Interviewer: The target is the autoproteolytic subunit of bacterial translesion error-prone DNA polymerase V.

Target sequence: MTDKPESDDFPPLMASSVMAGFPSPAEQYIDTKLDLNRLLAPHAAATFFVRASGDSMTGVGIHSGDILVVDRSLEAVDGSIVIAAVDNDFTVKRLRKTPRRICLESANPEFADIELSSESELRLFGVVTAVIHRFVRLK

Starting nanobody, numbered sequentially: QLQLVESGGGLVQAGGSMRLSCAASGSIRSDLMGWHRQAPGKQRELVAAIQGGSTYYDDSVKGRFTISRDNTKNTVYLQMNSLKVEDTAVYYCARYRLRDGWLRSYWGQGTQVTVSS

In silico complex, binder last:
Amino acid sequence: MTDKPESDDFPPLMASSVMAGFPSPAEQYIDTKLDLNRLLAPHAAATFFVRASGDSMTGVGIHSGDILVVDRSLEAVDGSIVIAAVDNDFTVKRLRKTPRRICLESANPEFADIELSSESELRLFGVVTAVIHRFVRLK
Amino acid sequence: QLQLVESGGGLVQAGGSMRLSCAASGSIRSDLMGWHRQAPGKQRELVAAIQGGSTYYDDSVKGRFTISRDNTKNTVYLQMNSLKVEDTAVYYCARYRLRDGWLRSYWGQGTQVTVSS
């Protein structure tokens, strides 16, 4: 088995979703070959994967055992989920950036929002672009 | 659980080189690992990070510092070249995990780097 898989070795990405209650003819829906590295890490040298634990973040779609895809090359915009510095530690926040206000909204309701006086106070580890949630652990 | 032990610090002349090591007590193969530093009176700052073949460097150290790892020894390295007085700090190795919304950095005890002019 080679260590350098070509695109033909990648699993297919289906062209359309499966409708509830109806089987799909899988061959007619193959649109492209799926390379998960290209899909999830288009800026590979700037991308990190971070394992999550605990259940306090389920309200924003992050569950224990999930893997967060974090891109350090992206500029965070209003609504971005970010990992940001708070008191010499890093935490998951939602960035709110409007003309009147810049703040880090807590994704955990037990924590207050953090108001910033300027964008220069924002210290990011990176932007969370995806969450990989697995229902079955394959090992 | 995981123990991280930094070594390799000391006194070095400006323009010199030094390599820091971070020995882990267990496997770090898939972990996001990093180096932070804290100068007197300043906040701890991320210097470099590595996961697999992906690396990050703070702008202040790009081109001078290189992070690397040896998975067979469970060790992360920071090669520091062209050292400046402003690089003087305690350097901490870290492993990152997100725990209940926090990127929990498990720190070693740190190793002092002092760059003399």
């Amino acid at each position: 088995m080679t260590d350098k898989p070509e695109s033909d070795d990648f699993p297919p990405l289906m062209a359309s979703s499966v409708m509830a209650g109806f089987p799909s003819p899988a061959e007619q829906y193959i649109d492209t070959k799926l390379d998960l590295n290209r899909l999830l890490a288009p800026h590979a040298a700037a991308t990190f994967f971070v394992r999550a634990s605990g259940d306090s973040m389920t309200g924003v779609g992050i569950h224990s055992g999930d893997i967060l895809v974090v891109d350090r090359s992206l500029e965070a915009v209003d609504g971005s989920i970010v990992i940001a510095a708070v008191d010499n530690d890093f935490t998951v926040k939602r960035l709110r950036k409007t003309p009147r206000r810049i703040c880090l909204e807590s994704a955990n309701p037990e924590f207050a929002d953090i108001e910033l006086s300027s964008e220069s106070e924002l210290r990011l580890f990176g932007v969370v672009t995806a969450v990989i949630h697995r229902f079955v652990r394959l090992k | 659980q995981l123990q991280l032990v930094e070594s390799g610090g000391g006194l070095v002349q400006a323009g010199g080189s030094m390599r820091l090591s971070c020995a882990a007590s267990g496997s770090i193969r898939s972990d996001l690992m990093g180096w932070h530093r804290q100068a007197p009176g300043k906040q701890r700052e991320l210097v470099a990070a590595i996961q697999g073949g992906s690396t990050y460097y703070d702008d202040s150290v790009k081109g001078r510092f290189t992070i690397s790892r040896d998975n067979t020894k469970n060790t992360v390295y920071l090669q520091m070249n062209s050292l400046k007085v402003e690089d003087t700090a305690v350097y901490y190795c870290a492993r990152y995990r997100l725990r209940d919304g926090w990127l929990r950095s498990y720190w070693g005890q740190g190793t002092q780097v002092t760059v003399s002019s």

Every structure and binding outcome here is computed rather than measured.

What does L32N+G101Y do?

Designer: It brings a large predicted loss. In the starting template, L32 in CDR1 rests against target F48 and F125, while the backbone of G101 in CDR3 hydrogen-bonds to target T91 and V92. The variant cannot be placed reliably. Asparagine may suit those rings poorly, or tyrosine may crowd the backbone pairing.

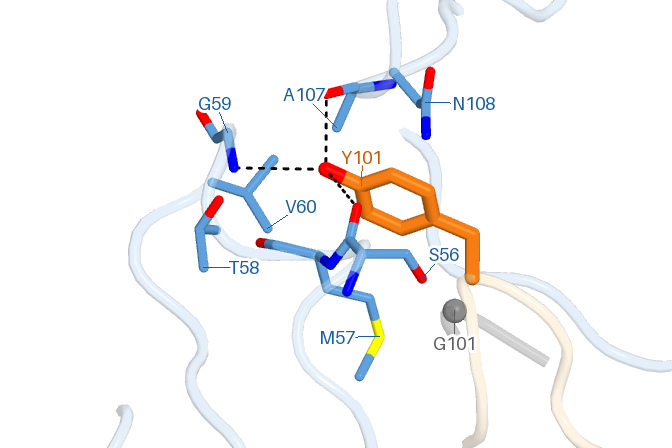
G101Y near target S56, M57 and V60, with old side chains gray, new ones orange and target residues blue. Here and below, any dashes link polar atoms that lie close in one sampled model; only those that persist from model to model count as bonds in the text.

Interviewer: How about D100L+R104H?

Designer: Predicted affinity falls sharply. In CDR3, D100 hydrogen-bonds to target S53, D55 and S56, and R104 forms a salt bridge with target D89. Leucine's side chain cannot hydrogen-bond and histidine is mostly uncharged, but with no dependable pose, either could be responsible.

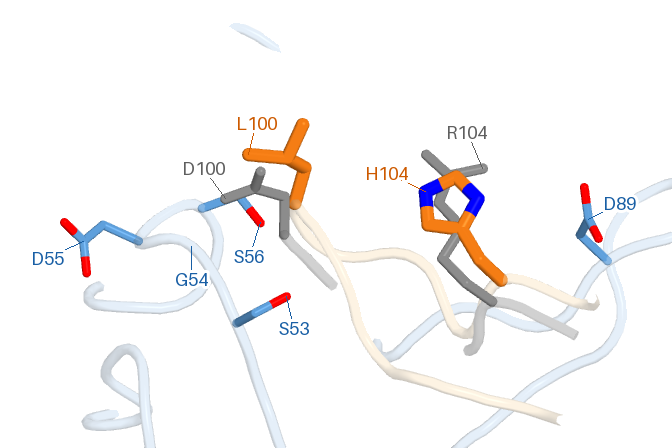
D100L+R104H with target S53, D55, S56 and D89.

Interviewer: And R97K+R104Y?

Designer: That is expected to be a weaker binder. R97 in CDR3 only grazes target V50 and R51, and lysine keeps its charge, while tyrosine at 104 cannot form the salt bridge. The new contacts are uncertain, leaving the cause open.

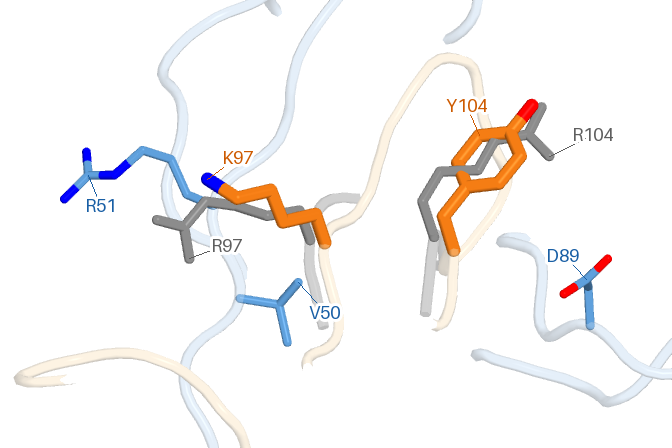
R97K+R104Y beside target V50, R51 and D89.

Interviewer: What happens with L103F alone?

Designer: Predicted affinity falls steeply. This CDR3 leucine nestles against target I83, F90 and F125 and pairs its backbone with F90. The variant has no convincing placement. Phenylalanine is hydrophobic too, so its larger, flat shape is the likely problem.

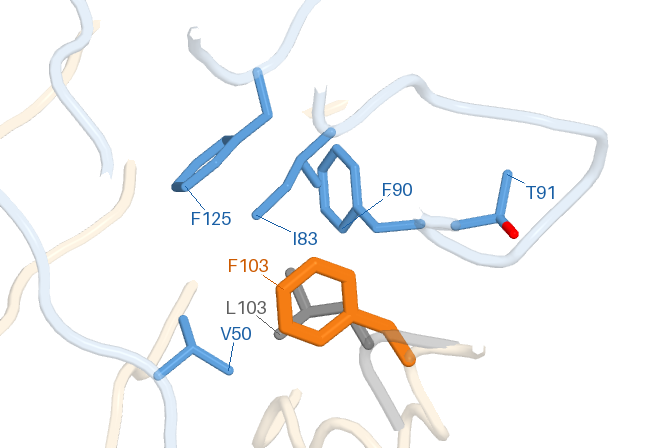
L103F among target I83, F90 and F125.

Interviewer: What about L98V+R104G?

Designer: That gives a predicted gain and becomes the template. At CDR3 position 98, valine keeps leucine's backbone bonds to target R51 and S53 and its packing against A52 and L68, exchanging target V92 for V50 and M57. G104 gives up the salt bridge, which therefore appears dispensable.

Elsewhere, binder S54 gains contacts with target T47 and F48, binder Q43 meets target N88, and binder Y56 loses its hydrogen bond to target R72. Glycine may let the loop settle differently, though neither mutation is tested alone.

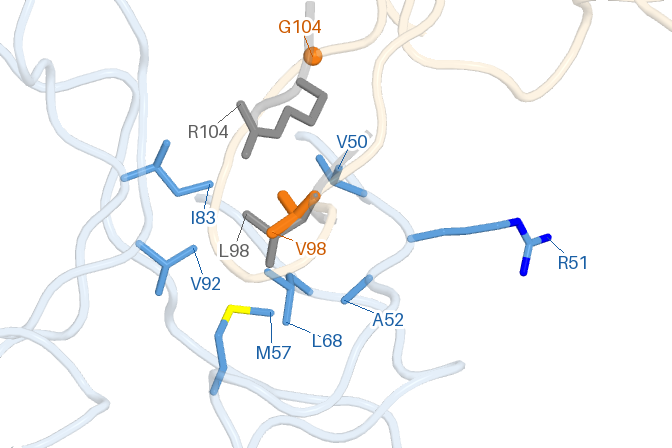
L98V+R104G with target V50, A52, M57 and L68.

Interviewer: How does R99G fare?

Designer: It is expected to be a much weaker binder, with no trustworthy pose. R99 in CDR3 merely brushes target S53, so contacts do not explain this. Glycine here may loosen the loop between binder V98 and D100, which both bond to the target's backbone.

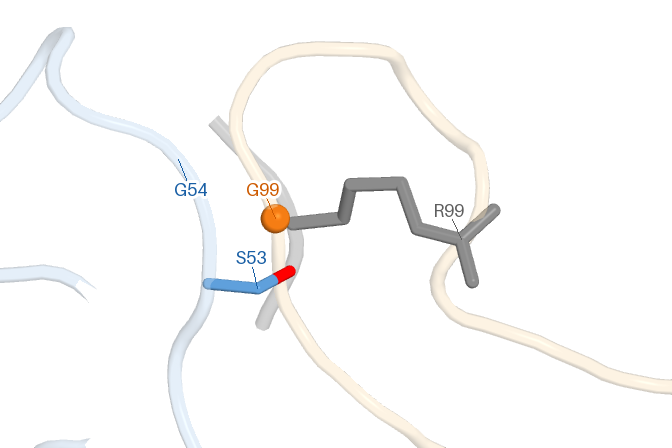
R99G laid onto the template's pose, near target S53 and G54.

Interviewer: What comes of V98L+R99K?

Designer: Predicted affinity is essentially unchanged, so the template stays. Leucine keeps the backbone bonds and again touches target V92 in place of V50 and M57. Lysine, like arginine, only skims target S53. Binder H36, Y56 and D100 add contacts with target F90, R72 and S56 respectively, so extra contacts need not mean a predicted gain.

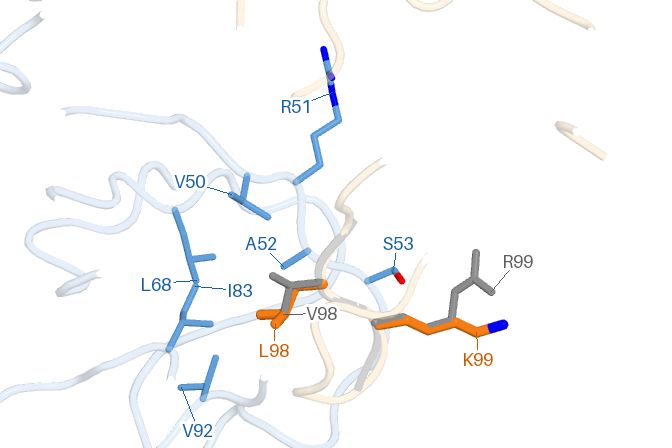
V98L+R99K beside target A52, S53, L68 and V92.

Interviewer: And D58S+G101S?

Designer: The predicted loss is large, and the binder's placement becomes uncertain. D58 in CDR2 has no lasting target contact, whereas binder G101 bonds to target T91 and V92. Even serine might disturb that close approach, although an indirect effect of D58S remains possible.

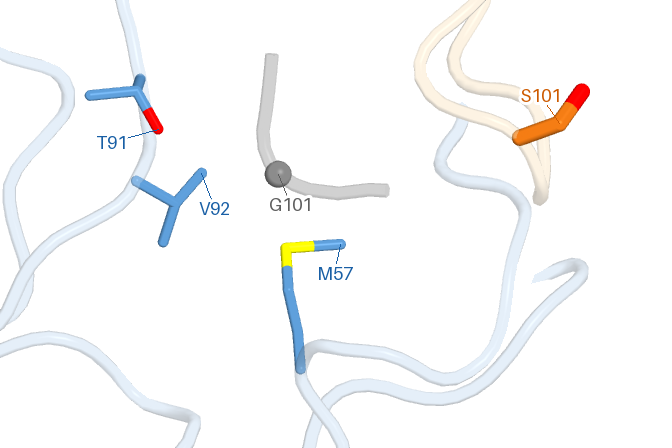
G101S laid onto the template's pose, with target M57, T91 and V92.

Interviewer: What does V98L+D100G give?

Designer: Predicted affinity falls. Leucine makes the same packing exchange as before. Binder G100 keeps the backbone bond to target S56 but loses aspartate's bonds to target S53 and D55. Since V98L is tolerated alongside R99K, those missing bonds are the likelier cause.

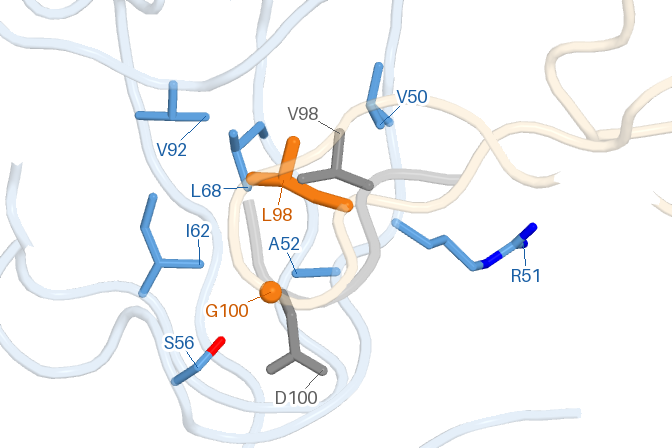
V98L+D100G with target A52, S56, L68 and V92.

Interviewer: How about R97D+V98L?

Designer: Predicted affinity rises, and this becomes the template. Binder R97 lies against target R51, putting two positive charges together. Aspartate makes only glancing contact with target V50 and R51, but plausibly relieves that repulsion. Leucine again trades target V50 and M57 for V92, and binder L103 loses contact with target I83. The earlier V98L trials point toward R97D as the helpful mutation without isolating it.

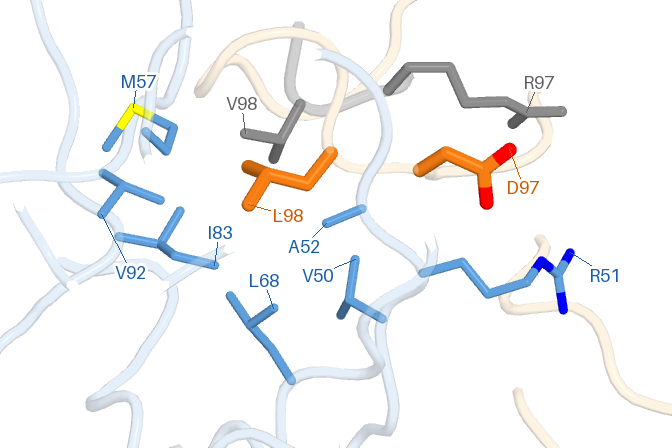
R97D+V98L near target V50, R51, L68 and V92.

Interviewer: What follows from D31Q+Y56E?

Designer: A large predicted loss follows, without a reliable pose. D31 in CDR1 makes no persistent contact, while Y56 in CDR2 leans against target F48 and R72. Glutamate might attract that arginine, but it removes a ring that probably suits both neighbors. Either mutation could contribute.

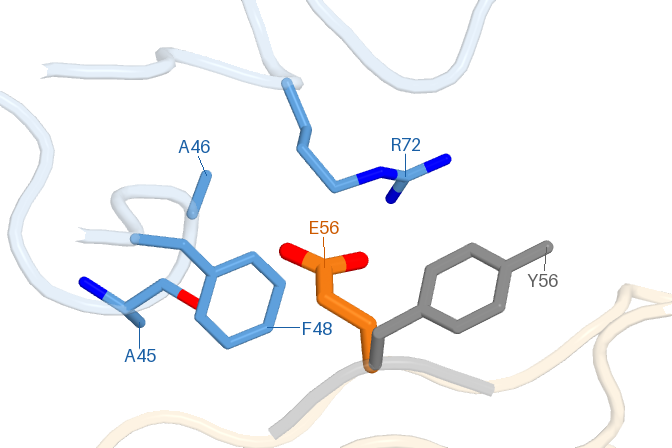
Y56E laid onto the template's pose, near target F48 and R72.

Interviewer: And S105G?

Designer: It is expected to be a stronger binder and is carried forward as the template. Neither residue at this CDR3 position holds a target contact, but binder L98 now also reaches target V50. The benefit is presumably indirect, with glycine letting the loop seat more comfortably.

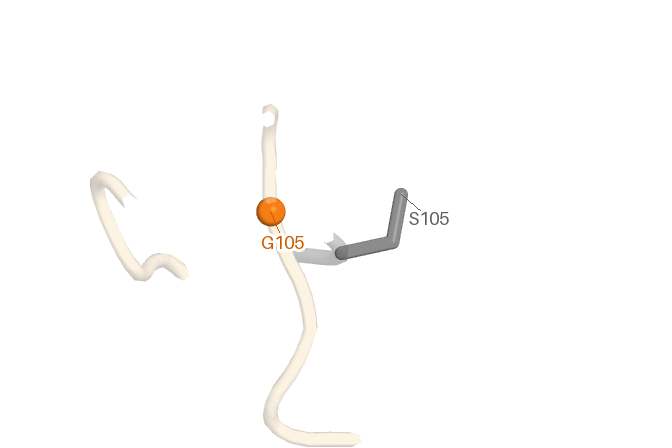
S105G with the old binder laid onto the new pose and no target residue close enough to draw.

Interviewer: What does G53L+S54W do?

Designer: Predicted affinity falls a long way. CDR2 position 53 hardly reaches target A45 before or after. Binder S54 hydrogen-bonds to the backbone of target A44, A45 and T47. Tryptophan replaces those bonds with one to target A46 and spreads across a patch including F48, R72 and F125, while binder Y56 loses target F48. The added packing seems a poor exchange for serine's polar fit, though G53L may also strain the turn.

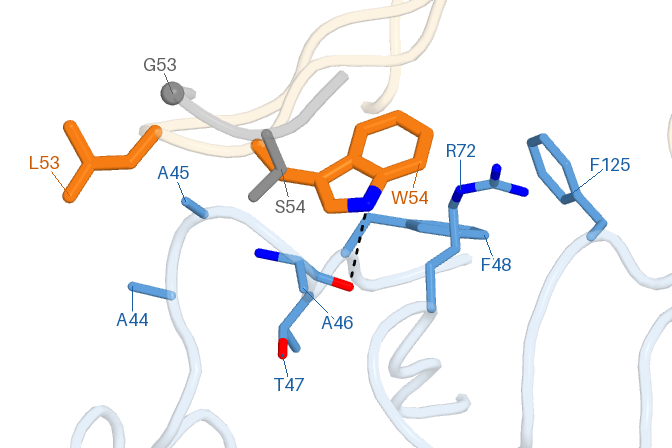
G53L+S54W with target A44 through F48, R72 and F125.

Interviewer: What about D31Q on its own?

Designer: It produces a large predicted loss. Neither side chain engages the target steadily, so direct contacts offer no explanation. Binder D100 does lose its bond to target D55, suggesting an indirect effect on CDR3. The D31Q+Y56E result therefore cannot simply be blamed on Y56E.

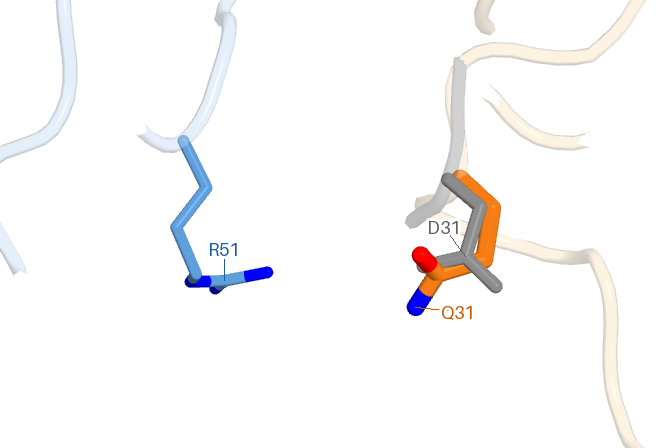
D31Q with target R51.

Interviewer: How does Y56F+L98G turn out?

Designer: That is expected to be a far weaker binder, and its pose is unresolved. Binder Y56 now touches target F48, R72, F90 and F125, and phenylalanine keeps its ring. Binder L98 sits among target V50, A52, L68, I83 and V92. Emptying that hydrophobic pocket seems the greater disturbance, though the missing hydroxyl may matter too.

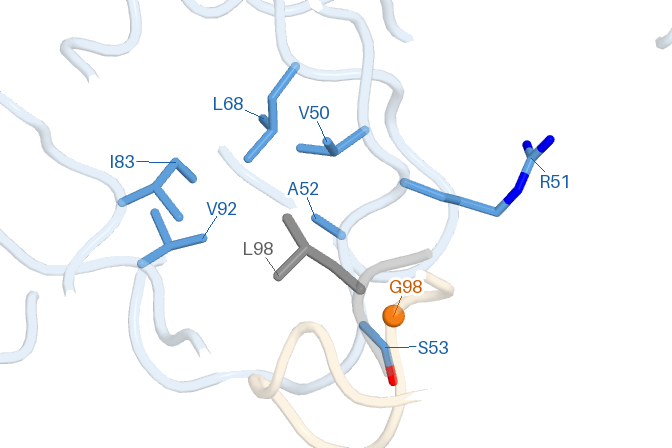
L98G among target V50, A52, L68, I83 and V92.

Interviewer: And S30R+L103Y?

Designer: Predicted affinity falls heavily, with no clear placement. S30 in CDR1 has no stable contact, while binder L103 lies against target F90 and F125. Together with L103F, this suggests that aromatic rings fit poorly there, although S30R is not tested separately.

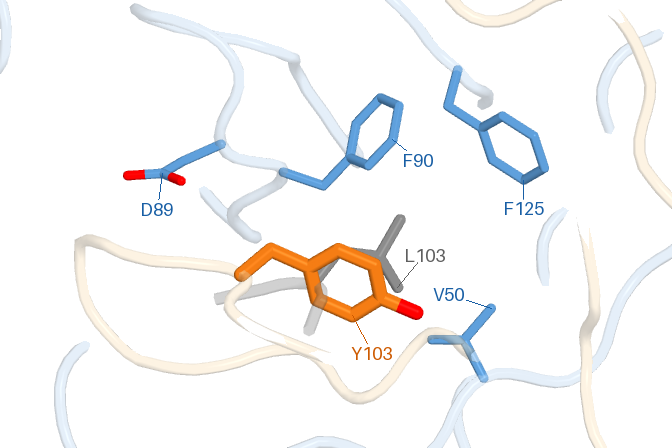
L103Y beside target V50, D89, F90 and F125.

Interviewer: What happens with L98W?

Designer: It causes a large predicted loss. Leucine fills the hydrophobic pocket while its backbone pairs with target R51 and S53. Tryptophan yields no credible pose, probably because it is too bulky to do both.

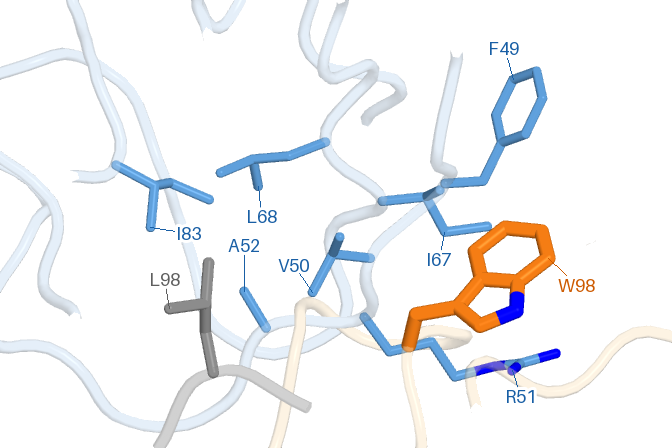
L98W laid onto the template's pose, with target V50, A52, L68 and I83.

Interviewer: Which design comes out best overall?

Designer: The one carrying R97D+R104G+S105G, with position 98 back at leucine. It is expected to be a much stronger binder than the start, and its modelled interface is confident.

Its sequence is: QLQLVESGGGLVQAGGSMRLSCAASGSIRSDLMGWHRQAPGKQRELVAAIQGGSTYYDDSVKGRFTISRDNTKNTVYLQMNSLKVEDTAVYYCARYDLRDGWLGGYWGQGTQVTVSS

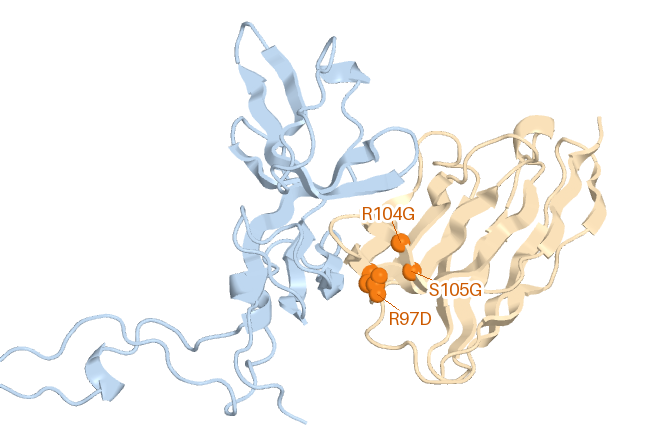
The whole final complex, with the target pale blue, the binder pale orange and the side chains that differ from the start as orange spheres.

Interviewer: What does this target want from a binder?

Designer: The predictions favor a CDR3 whose backbone pairs with the target's strands at R51, S53, F90 and V92. On the binder, that goes with leucine or valine at 98, arginine or lysine at 99, aspartate at 100, glycine at 101 and leucine at 103. Binder W102, never varied, covers target V86, D89 and T91. Aspartate at 97, facing target R51, and glycines at 104 and 105 complete the favored loop.

Around target F48, the predictions favor keeping the binder's hydrophobic L32, small polar S54 and aromatic Y56, though each is only mutated as part of a pair. They disfavor aromatic bulk at binder 98 or 103, glycine at 98 through 100, and probably positive charge beside target R51. They also caution against treating binder D31 and R99 as free to change just because they make little contact.